Designing a minibinder against a Clytia hexosyltransferase

How does a small protein hold a surface that is partly greasy side chains and partly bare backbone? This site on a hexosyltransferase from Clytia hemisphaerica has both: a hydrophobic helix face to cover, and a strand edge whose hydrogen bonds need partners. Every structure here is computed, and every verdict is a prediction rather than a measured affinity.

The target: FRPNVLVDKIKFDSSAHYKVIILVTSFAKHFERRQWIRKAWGNQTFWNKSVENWQVIFNVGAVDSAEVQQKLVEESKNHGDMLILDVPENFHKLSEKVMAALYWTYTKFSFEFVFKTDDDVFIHMQRLLTKLNTTWS

The starting binder, 67 residues long: MQKSINISPRSGLSLEEILREVLRFFKQARAVWIEGVSEYPHINIFIYKDKNGKKRLNVEVSIKIRR

This is the structural model for those sequences.
Amino acid sequence: FRPNVLVDKIKFDSSAHYKVIILVTSFAKHFERRQWIRKAWGNQTFWNKSVENWQVIFNVGAVDSAEVQQKLVEESKNHGDMLILDVPENFHKLSEKVMAALYWTYTKFSFEFVFKTDDDVFIHMQRLLTKLNTTWS
Amino acid sequence: MQKSINISPRSGLSLEEILREVLRFFKQARAVWIEGVSEYPHINIFIYKDKNGKKRLNVEVSIKIRR
């Protein structure tokens, strides 16, 4: 479960305690899906300010295209919210990519919750945080 | 049609136990997708700490049946 990590440069404080770390599984070429999430539900200013610490991390695999790989590395440098793994992008390898991201998150961060989801899902963060504080405690 | 499967989490699951359960769900999802019964399922995974500080797992699987 320990794949080679190509990039894990996170700009947010990895030593903090998080209410929830949200792992978004995303194929490398889905640049627009990730950007939409960053502008919308993954943006902390999109919601009313919460006392809870939470962060979105995009989990992407490796690609053979040098052009796509360079765009991916640039995206990672610009946003600091990506885990890029040495796992090929395809549905047959999706379990390896998700398991590696869960392992990395479990060993890297202090958290109350981890929520793995997909890059075509909308998360209502206010409702989620309320539910995590009242239903799952 | 969507189908949700919840596992009643065991108290004090280790990281290895969590990863094995996740792998089991992905193997099942892959098998159903390859057989042509469904589109590839969406799998949502929650890992949380219960009131005693023990790590637990909840998995929700949404399956869309092909027509």
């Amino acid at each position: 479960f320990r794949p080679n990590v190509l990039v894990d440069k996170i700009k947010f404080d990895s030593s903090a305690h998080y209410k929830v770390i949200i792992l978004v599984t995303s194929f490398a070429k889905h640049f627009e899906r990730r950007q939409w999430i960053r502008k919308a539900w993954g943006n902390q200013t999109f919601w009313n300010k919460s006392v809870e610490n939470w962060q979105v991390i995009f989990n992407v695999g490796a690609v053979d295209s040098a052009e796509v790989q360079q765009k991916l590395v640039e995206e990672s440098k610009n946003h600091g919210d990506m885990l890029i793994l040495d796992v090929p992008e395809n549905f047959h390898k999706l379990s390896e990519k998700v398991m590696a991201a869960l392992y990395w998150t479990y060993t890297k961060f202090s958290f109350e919750f981890v929520f793995k989801t997909d890059d075509d899902v909308f998360i209502h963060m206010q409702r989620l945080l309320t539910k995590l504080n009242t239903t799952w405690s | 049609m969507q189908k949700s499967i919840n596992i009643s989490p065991r108290s004090g699951l280790s990281l290895e136990e969590i990863l094995r359960e996740v792998l089991r769900f992905f193997k099942q999802a892959r098998a159903v997708w390859i057989e042509g019964v469904s589109e590839y399922p969406h799998i949502n995974i929650f890992i949380y700490k219960d009131k005693n500080g023990k790590k637990r797992l909840n998995v929700e699987v949404s399956i869309k049946i092909r027509r």

The binder lays its first helix against the target's helix and pairs its third strand with the target's strand. Each mutant is compared with the parent, the best design so far, and every change is in the binder.

Is predicted binding preserved, improved or reduced following Y40→N, H42→K and F46→L? Y40 rests on target F91 and L94, H42 hydrogen-bonds to target D120, and F46 lies against target F115, L128 and L132. Reduced. No reliable pose emerges, so the blame cannot be divided among these ring removals.

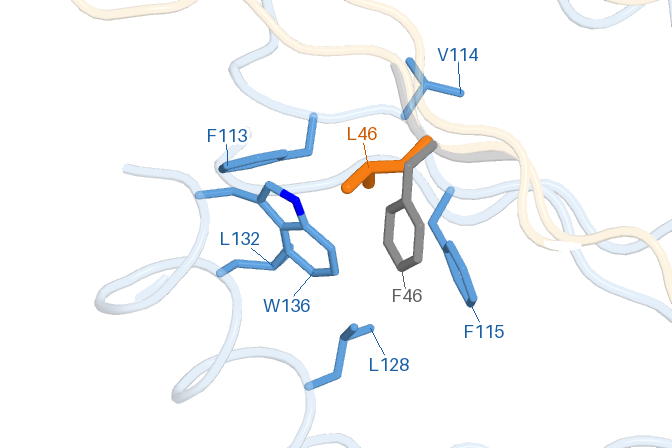
F46→L near target F115, L128 and L132, with the old side chain gray, the new one orange and the target blue. Here and below, any dashes link polar atoms that lie close in one sampled model; the text counts only contacts that most of the models share.

What's the computed verdict on H42→Y, I43→E and N44→Q? Along this strand, H42 hydrogen-bonds to target D120, the I43 backbone to K116, and N44 to T117. Unfavorable: weaker binding is expected. The model cannot place the binder confidently, perhaps because neighboring polar contacts are disturbed together.

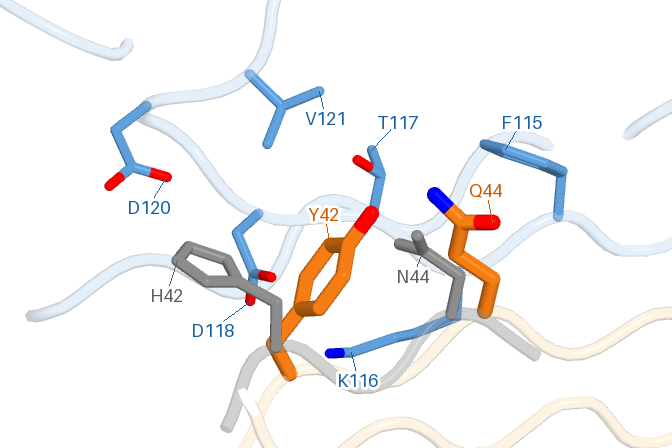
H42→Y and N44→Q near target F115, T117, D118 and D120.

Do F46→L and Y48→K disrupt the modelled association? F46 touches target F115, L128 and L132, and Y48 touches F113 and W136. No, association is promoted, and this mutant becomes the parent. L46 nestles among target F113, F115, L132 and W136, while K48 stays against F113 and hydrogen-bonds to the W136 backbone. Shedding bulky rings may let the strand sit closer, though neither change can claim the gain alone.

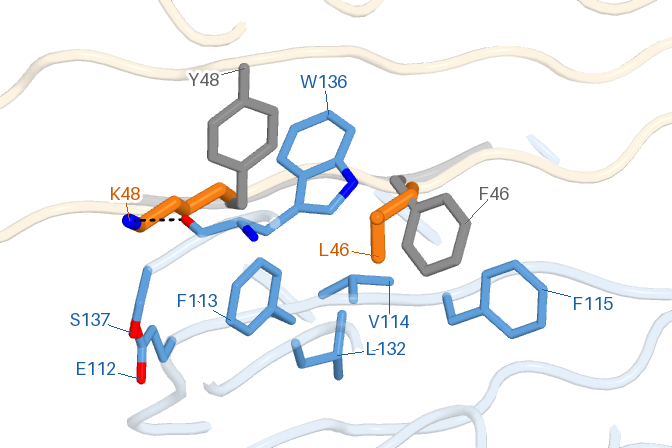
F46→L and Y48→K near target F113, F115, L132 and W136.

How does predicted binding respond to K48→E? The lysine leans on target F113 and bonds to the W136 backbone. It is greatly reduced, and no trustworthy pose remains. Glutamate cannot donate a hydrogen bond to a backbone carbonyl, and its charge may be repelled by nearby target E112.

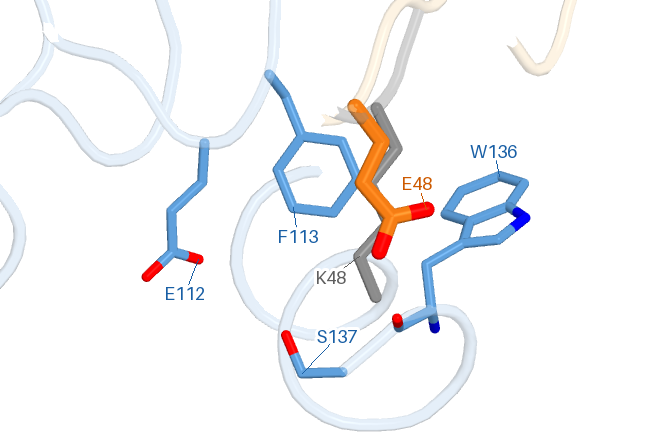
K48→E near target E112, F113 and W136.

What does the model make of L23→P and I43→M? L23, in the helix, touches target M99, and the I43 backbone bonds to target K116. Unfavorable: predicted binding weakens. Both contacts survive and M43 adds a backbone bond to target D118, but binder L19 slips off target L102. Proline, which interrupts a helix's hydrogen bonding, is a plausible culprit.

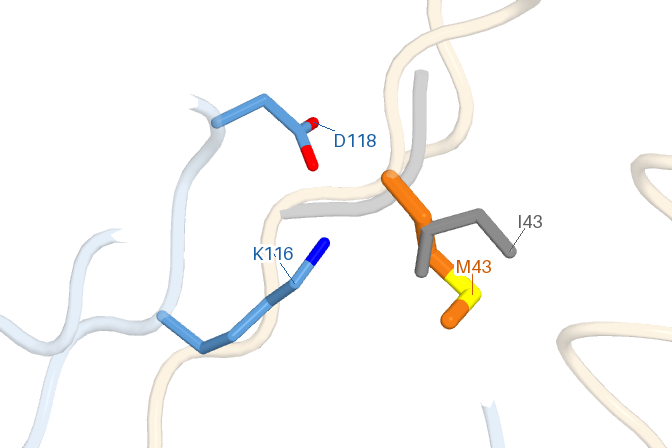
I43→M near target K116 and D118.

Does K49→R disrupt the predicted association? K49 lies against target Y106 and F111 and pairs its backbone with E112. No, association is essentially unaffected, and the parent stays. Arginine keeps all this and adds hydrogen bonds to the backbone of target Y106 and F109. These may simply replace bonds to water.

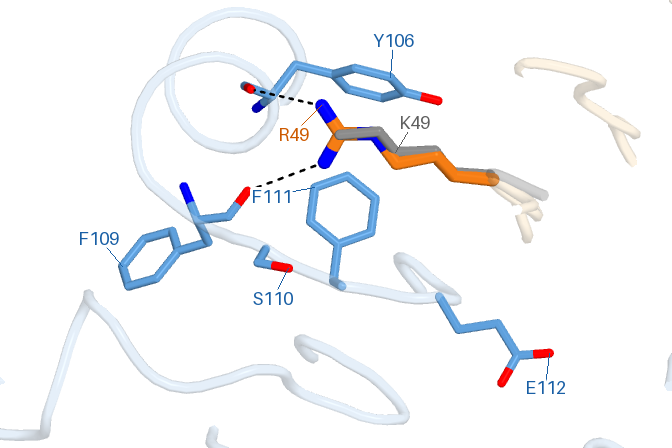
K49→R near target Y106, F109, F111 and E112.

Is computed binding preserved, improved or reduced with E16→Y, F26→V and I45→W? E16 has no stable target contact, F26 covers target L94, S95 and V98, and I45 pairs with target K116. Sharply reduced, with no dependable pose. Valine may leave a hollow and tryptophan may crowd the strand, but this mutant cannot separate those effects.

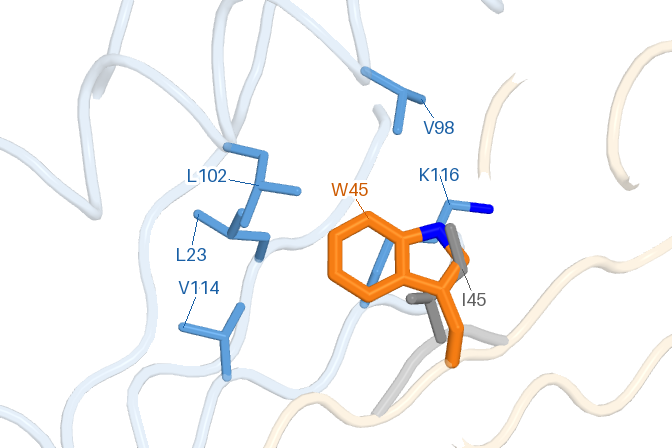
I45→W near the target's V98, L102, V114 and K116.

What's the predicted verdict on S38→E, I47→V and R56→Y? S38 has no lasting target partner, I47 touches target L102 and pairs with V114, and R56 rests on target W136. Strongly unfavorable: much weaker binding. The complex is too uncertain for its contacts to offer an explanation.

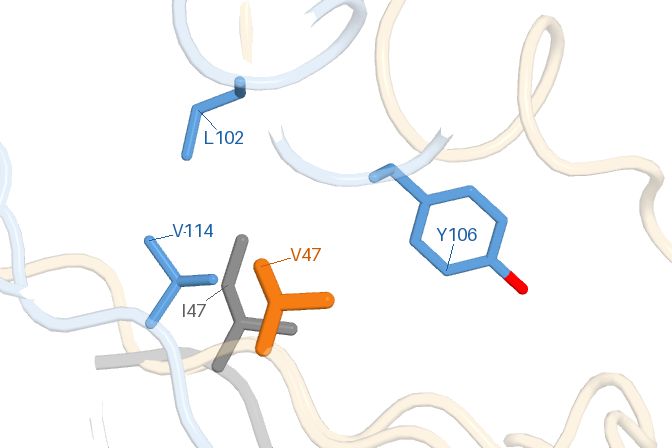
I47→V near target L102, Y106 and V114.

Do L23→K, R30→S and K55→L disrupt the computed association? L23 touches target M99, R30 hydrogen-bonds to target H92, and K55 lies on target Y106. No, association is strongly promoted, and all three enter the parent. K23 still reaches M99, S30 only grazes target F91, L55 sits on Y106, and binder V22 gains target V98. Leucine may suit the tyrosine ring better than a charged lysine does, but the credit belongs to the set.

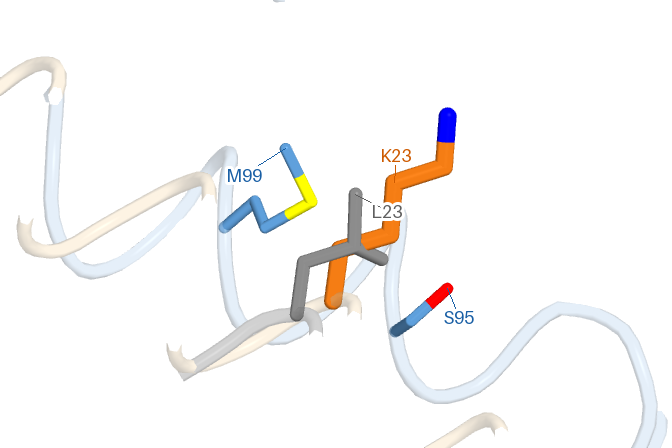
L23→K near target S95 and M99.

What happens to predicted binding after L15→F, Y40→R and K48→R? L15 touches target Y103 and Y106, Y40 touches F91 and L94, and K48 bonds to the W136 backbone. It is reduced. F15 adds target L102, but R40 loses L94, R48 loses the hydrogen bond, and binder V22 leaves target V98 and M99. The losses probably outweigh the extra packing.

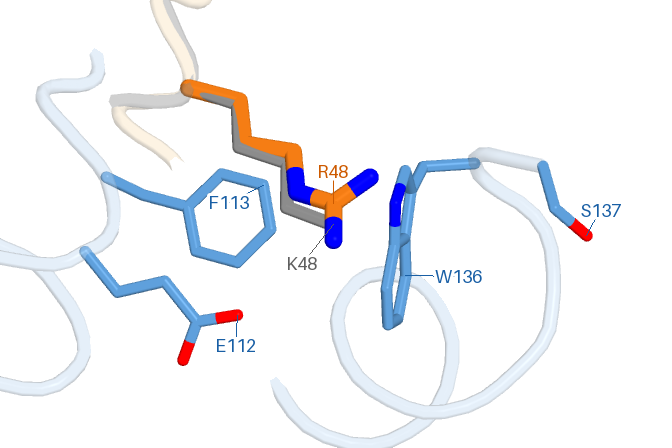
K48→R near target E112, F113 and W136.

What's the computed verdict on R56→Y alone? The arginine, on the fourth strand, lies against target W136. Indifferent: no real change, so R56 stays. Tyrosine covers the same tryptophan, suggesting that either flat group serves.

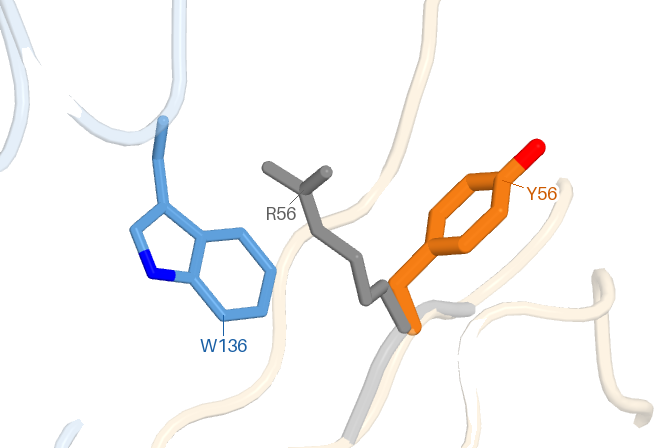
R56→Y beside target W136.

Do L15→I and I47→V disrupt the modelled association? L15 touches target Y103 and Y106, and I47 touches L102 while pairing with V114. No, association is about the same, and the parent is retained. I15 gives up Y103 and V47 gives up L102, but the backbone pairing holds, so modest trimming seems tolerable. That casts suspicion on S38→E in the earlier mutant with I47→V and R56→Y, although its parent was different.

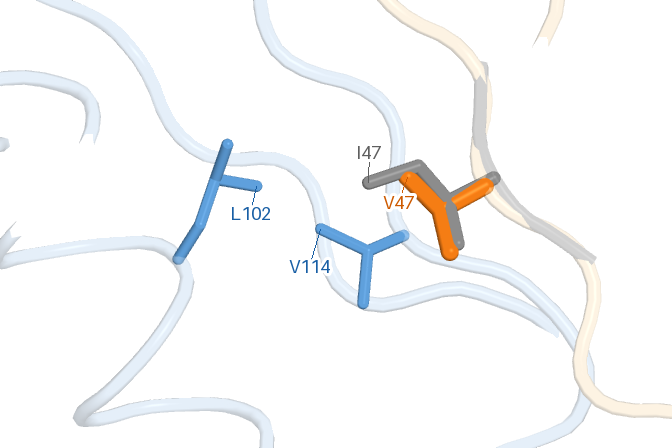
I47→V near target L102 and V114.

Is predicted binding preserved, improved or reduced following L19→A, L46→P and N58→F? L19 touches target M99 and L102, L46 fills the patch from target F113 to W136, and N58 touches W136. Heavily reduced, without a credible pose. Alanine removes hydrophobic bulk and proline suits a paired strand poorly, so either could be responsible.

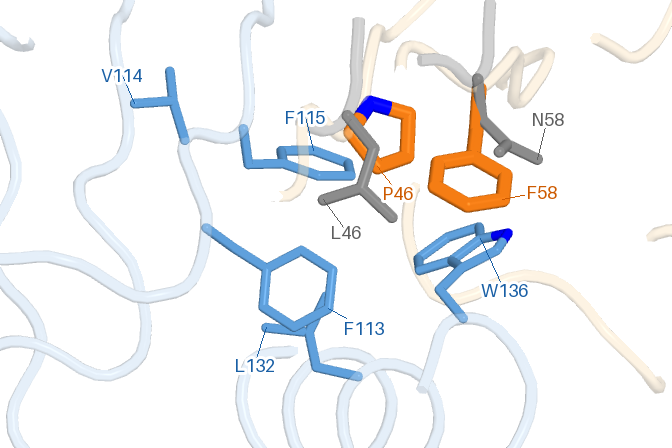
L46→P and N58→F near target F113, F115, L132 and W136.

How does the model judge L55→V? The leucine lies against target Y106. Very unfavorable: far weaker binding is predicted. Valine hardly reaches the ring, and binder V22 loses target V98. Lysine and leucine both span this gap, so length seems to matter, and being hydrophobic is not enough.

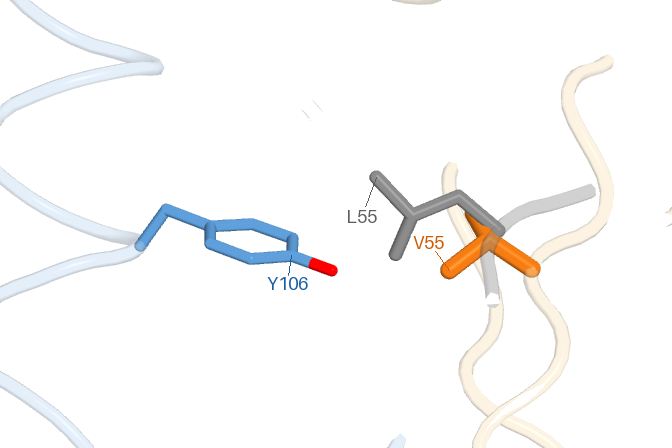
L55→V beside target Y106.

Does F26→Y disrupt the predicted association? The phenylalanine covers target L94, S95 and V98. No, association is promoted, and Y26 joins the parent. The ring keeps its packing and gains a hydrogen bond to target K116, while binder W33 regains a contact with target H92. The hydroxyl probably helps because it finds a polar partner at no cost to the packing.

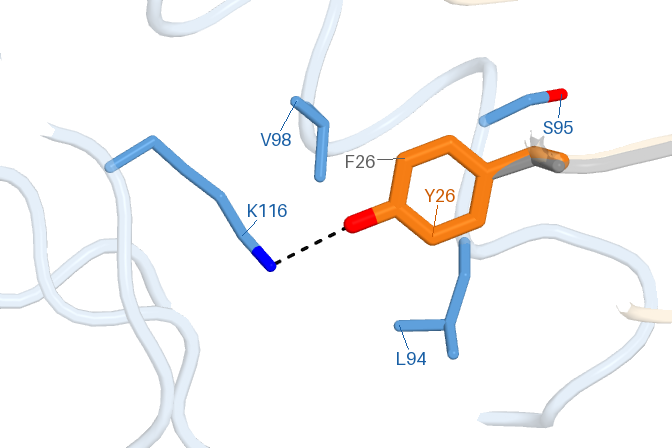
F26→Y near target L94, S95, V98 and K116.

Where does N44→Q leave computed binding? N44 touches target F115 and T117 and hydrogen-bonds to the latter. Preserved, and the asparagine stays. Glutamine keeps the packing without the bond, and binder E39 now lies near the like-charged target D120. That hydrogen bond appears dispensable.

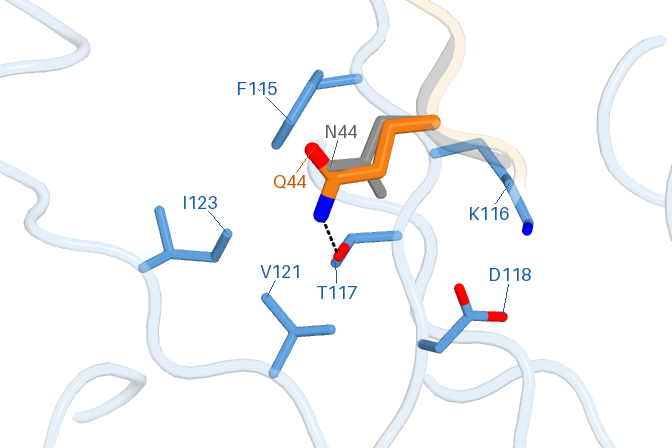
N44→Q near target F115, K116 and T117.

What's the modelled verdict on I34→G and I43→V? I34 touches target H92, and the I43 backbone bonds to target K116. Unfavorable: weaker binding. V43 adds a backbone bond to target D118, but G34 makes no lasting contact and binder W33 also leaves H92. Glycine may loosen the helix, though the valine is not tested separately.

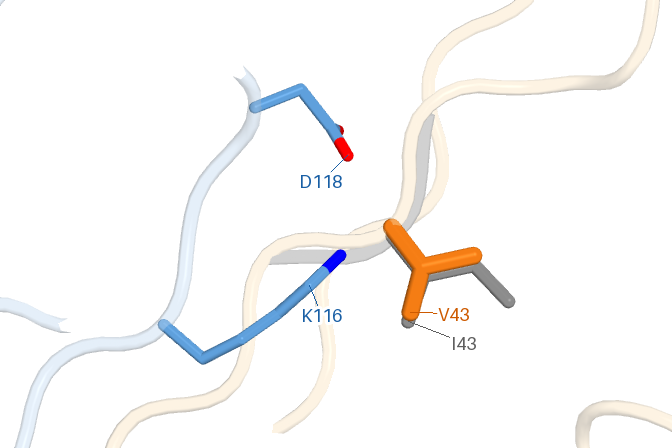
I43→V near target K116 and D118.

Does L15→E disrupt the computed association? The leucine sits against target Y103 and Y106. Yes, association is severely disrupted. Glutamate keeps only Y106, and binder L19 loses Y103 as well. Isoleucine also gave up Y103 without harm, so the likelier cost is a charge pressed into a hydrophobic patch.

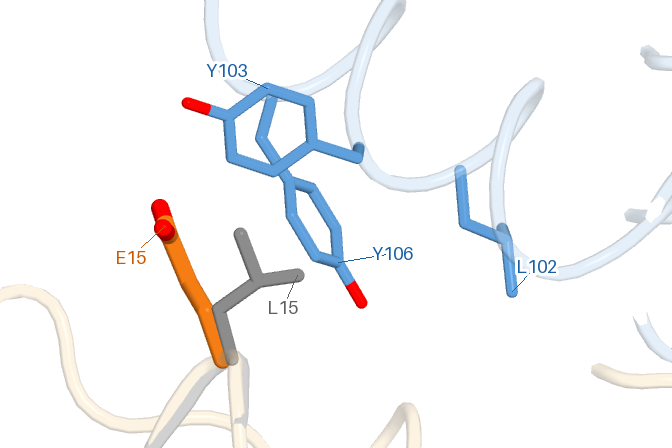
L15→E near target L102, Y103 and Y106.

Is predicted binding preserved, improved or reduced following Y40→M? This loop tyrosine rests on target F91 and L94. Reduced. Methionine touches both, but binder W33 loses target H92 and N44 packs less against T117. A rigid ring may steady this region better than a flexible chain, which would also fit the mutants carrying asparagine or arginine here.

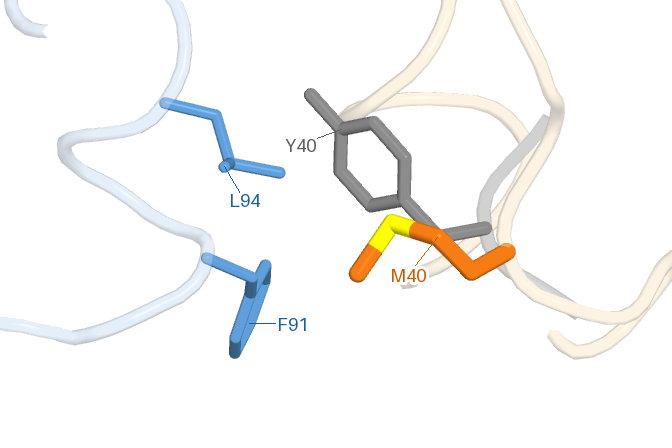
Y40→M near target F91 and L94.

The best design carries L23→K, F26→Y, R30→S, F46→L, Y48→K and K55→L. It is predicted to bind far better than the start, with a confidently modelled interface.

Its sequence: MQKSINISPRSGLSLEEILREVKRFYKQASAVWIEGVSEYPHINILIKKDKNGKLRLNVEVSIKIRR

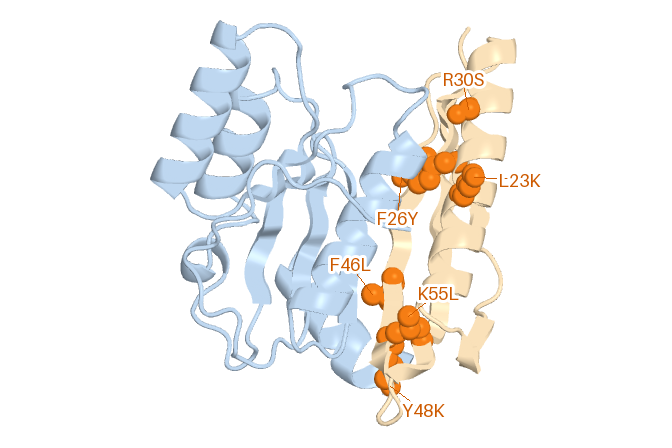
The whole final complex, with the target pale blue, the binder pale orange and the side chains that differ from the start as orange spheres.

So what does this target want? Along its helix, the predictions favor hydrophobic cover from binder positions 15, 19 and 22, and a side chain with leucine's reach at 55 to meet target Y106. They favor tyrosine at binder 26, packing on the helix while bonding to target K116, and a ring at 40 against target F91 and L94.

Along the target's strand, the favored designs keep backbone pairing through binder positions 45, 47 and 49, with leucine at 46 in the aromatic patch and lysine at 48 reaching the target W136 backbone. Binder positions 44, 49 and 56 accept some substitution, and an added hydrogen bond is no guarantee of a gain.

The predictions argue most clearly against glutamate at binder 15 or 48, valine at 55 and methionine at 40. Proline or glycine in the contacting helix, and proline in the pairing strand, also look risky, though they appear only alongside other changes.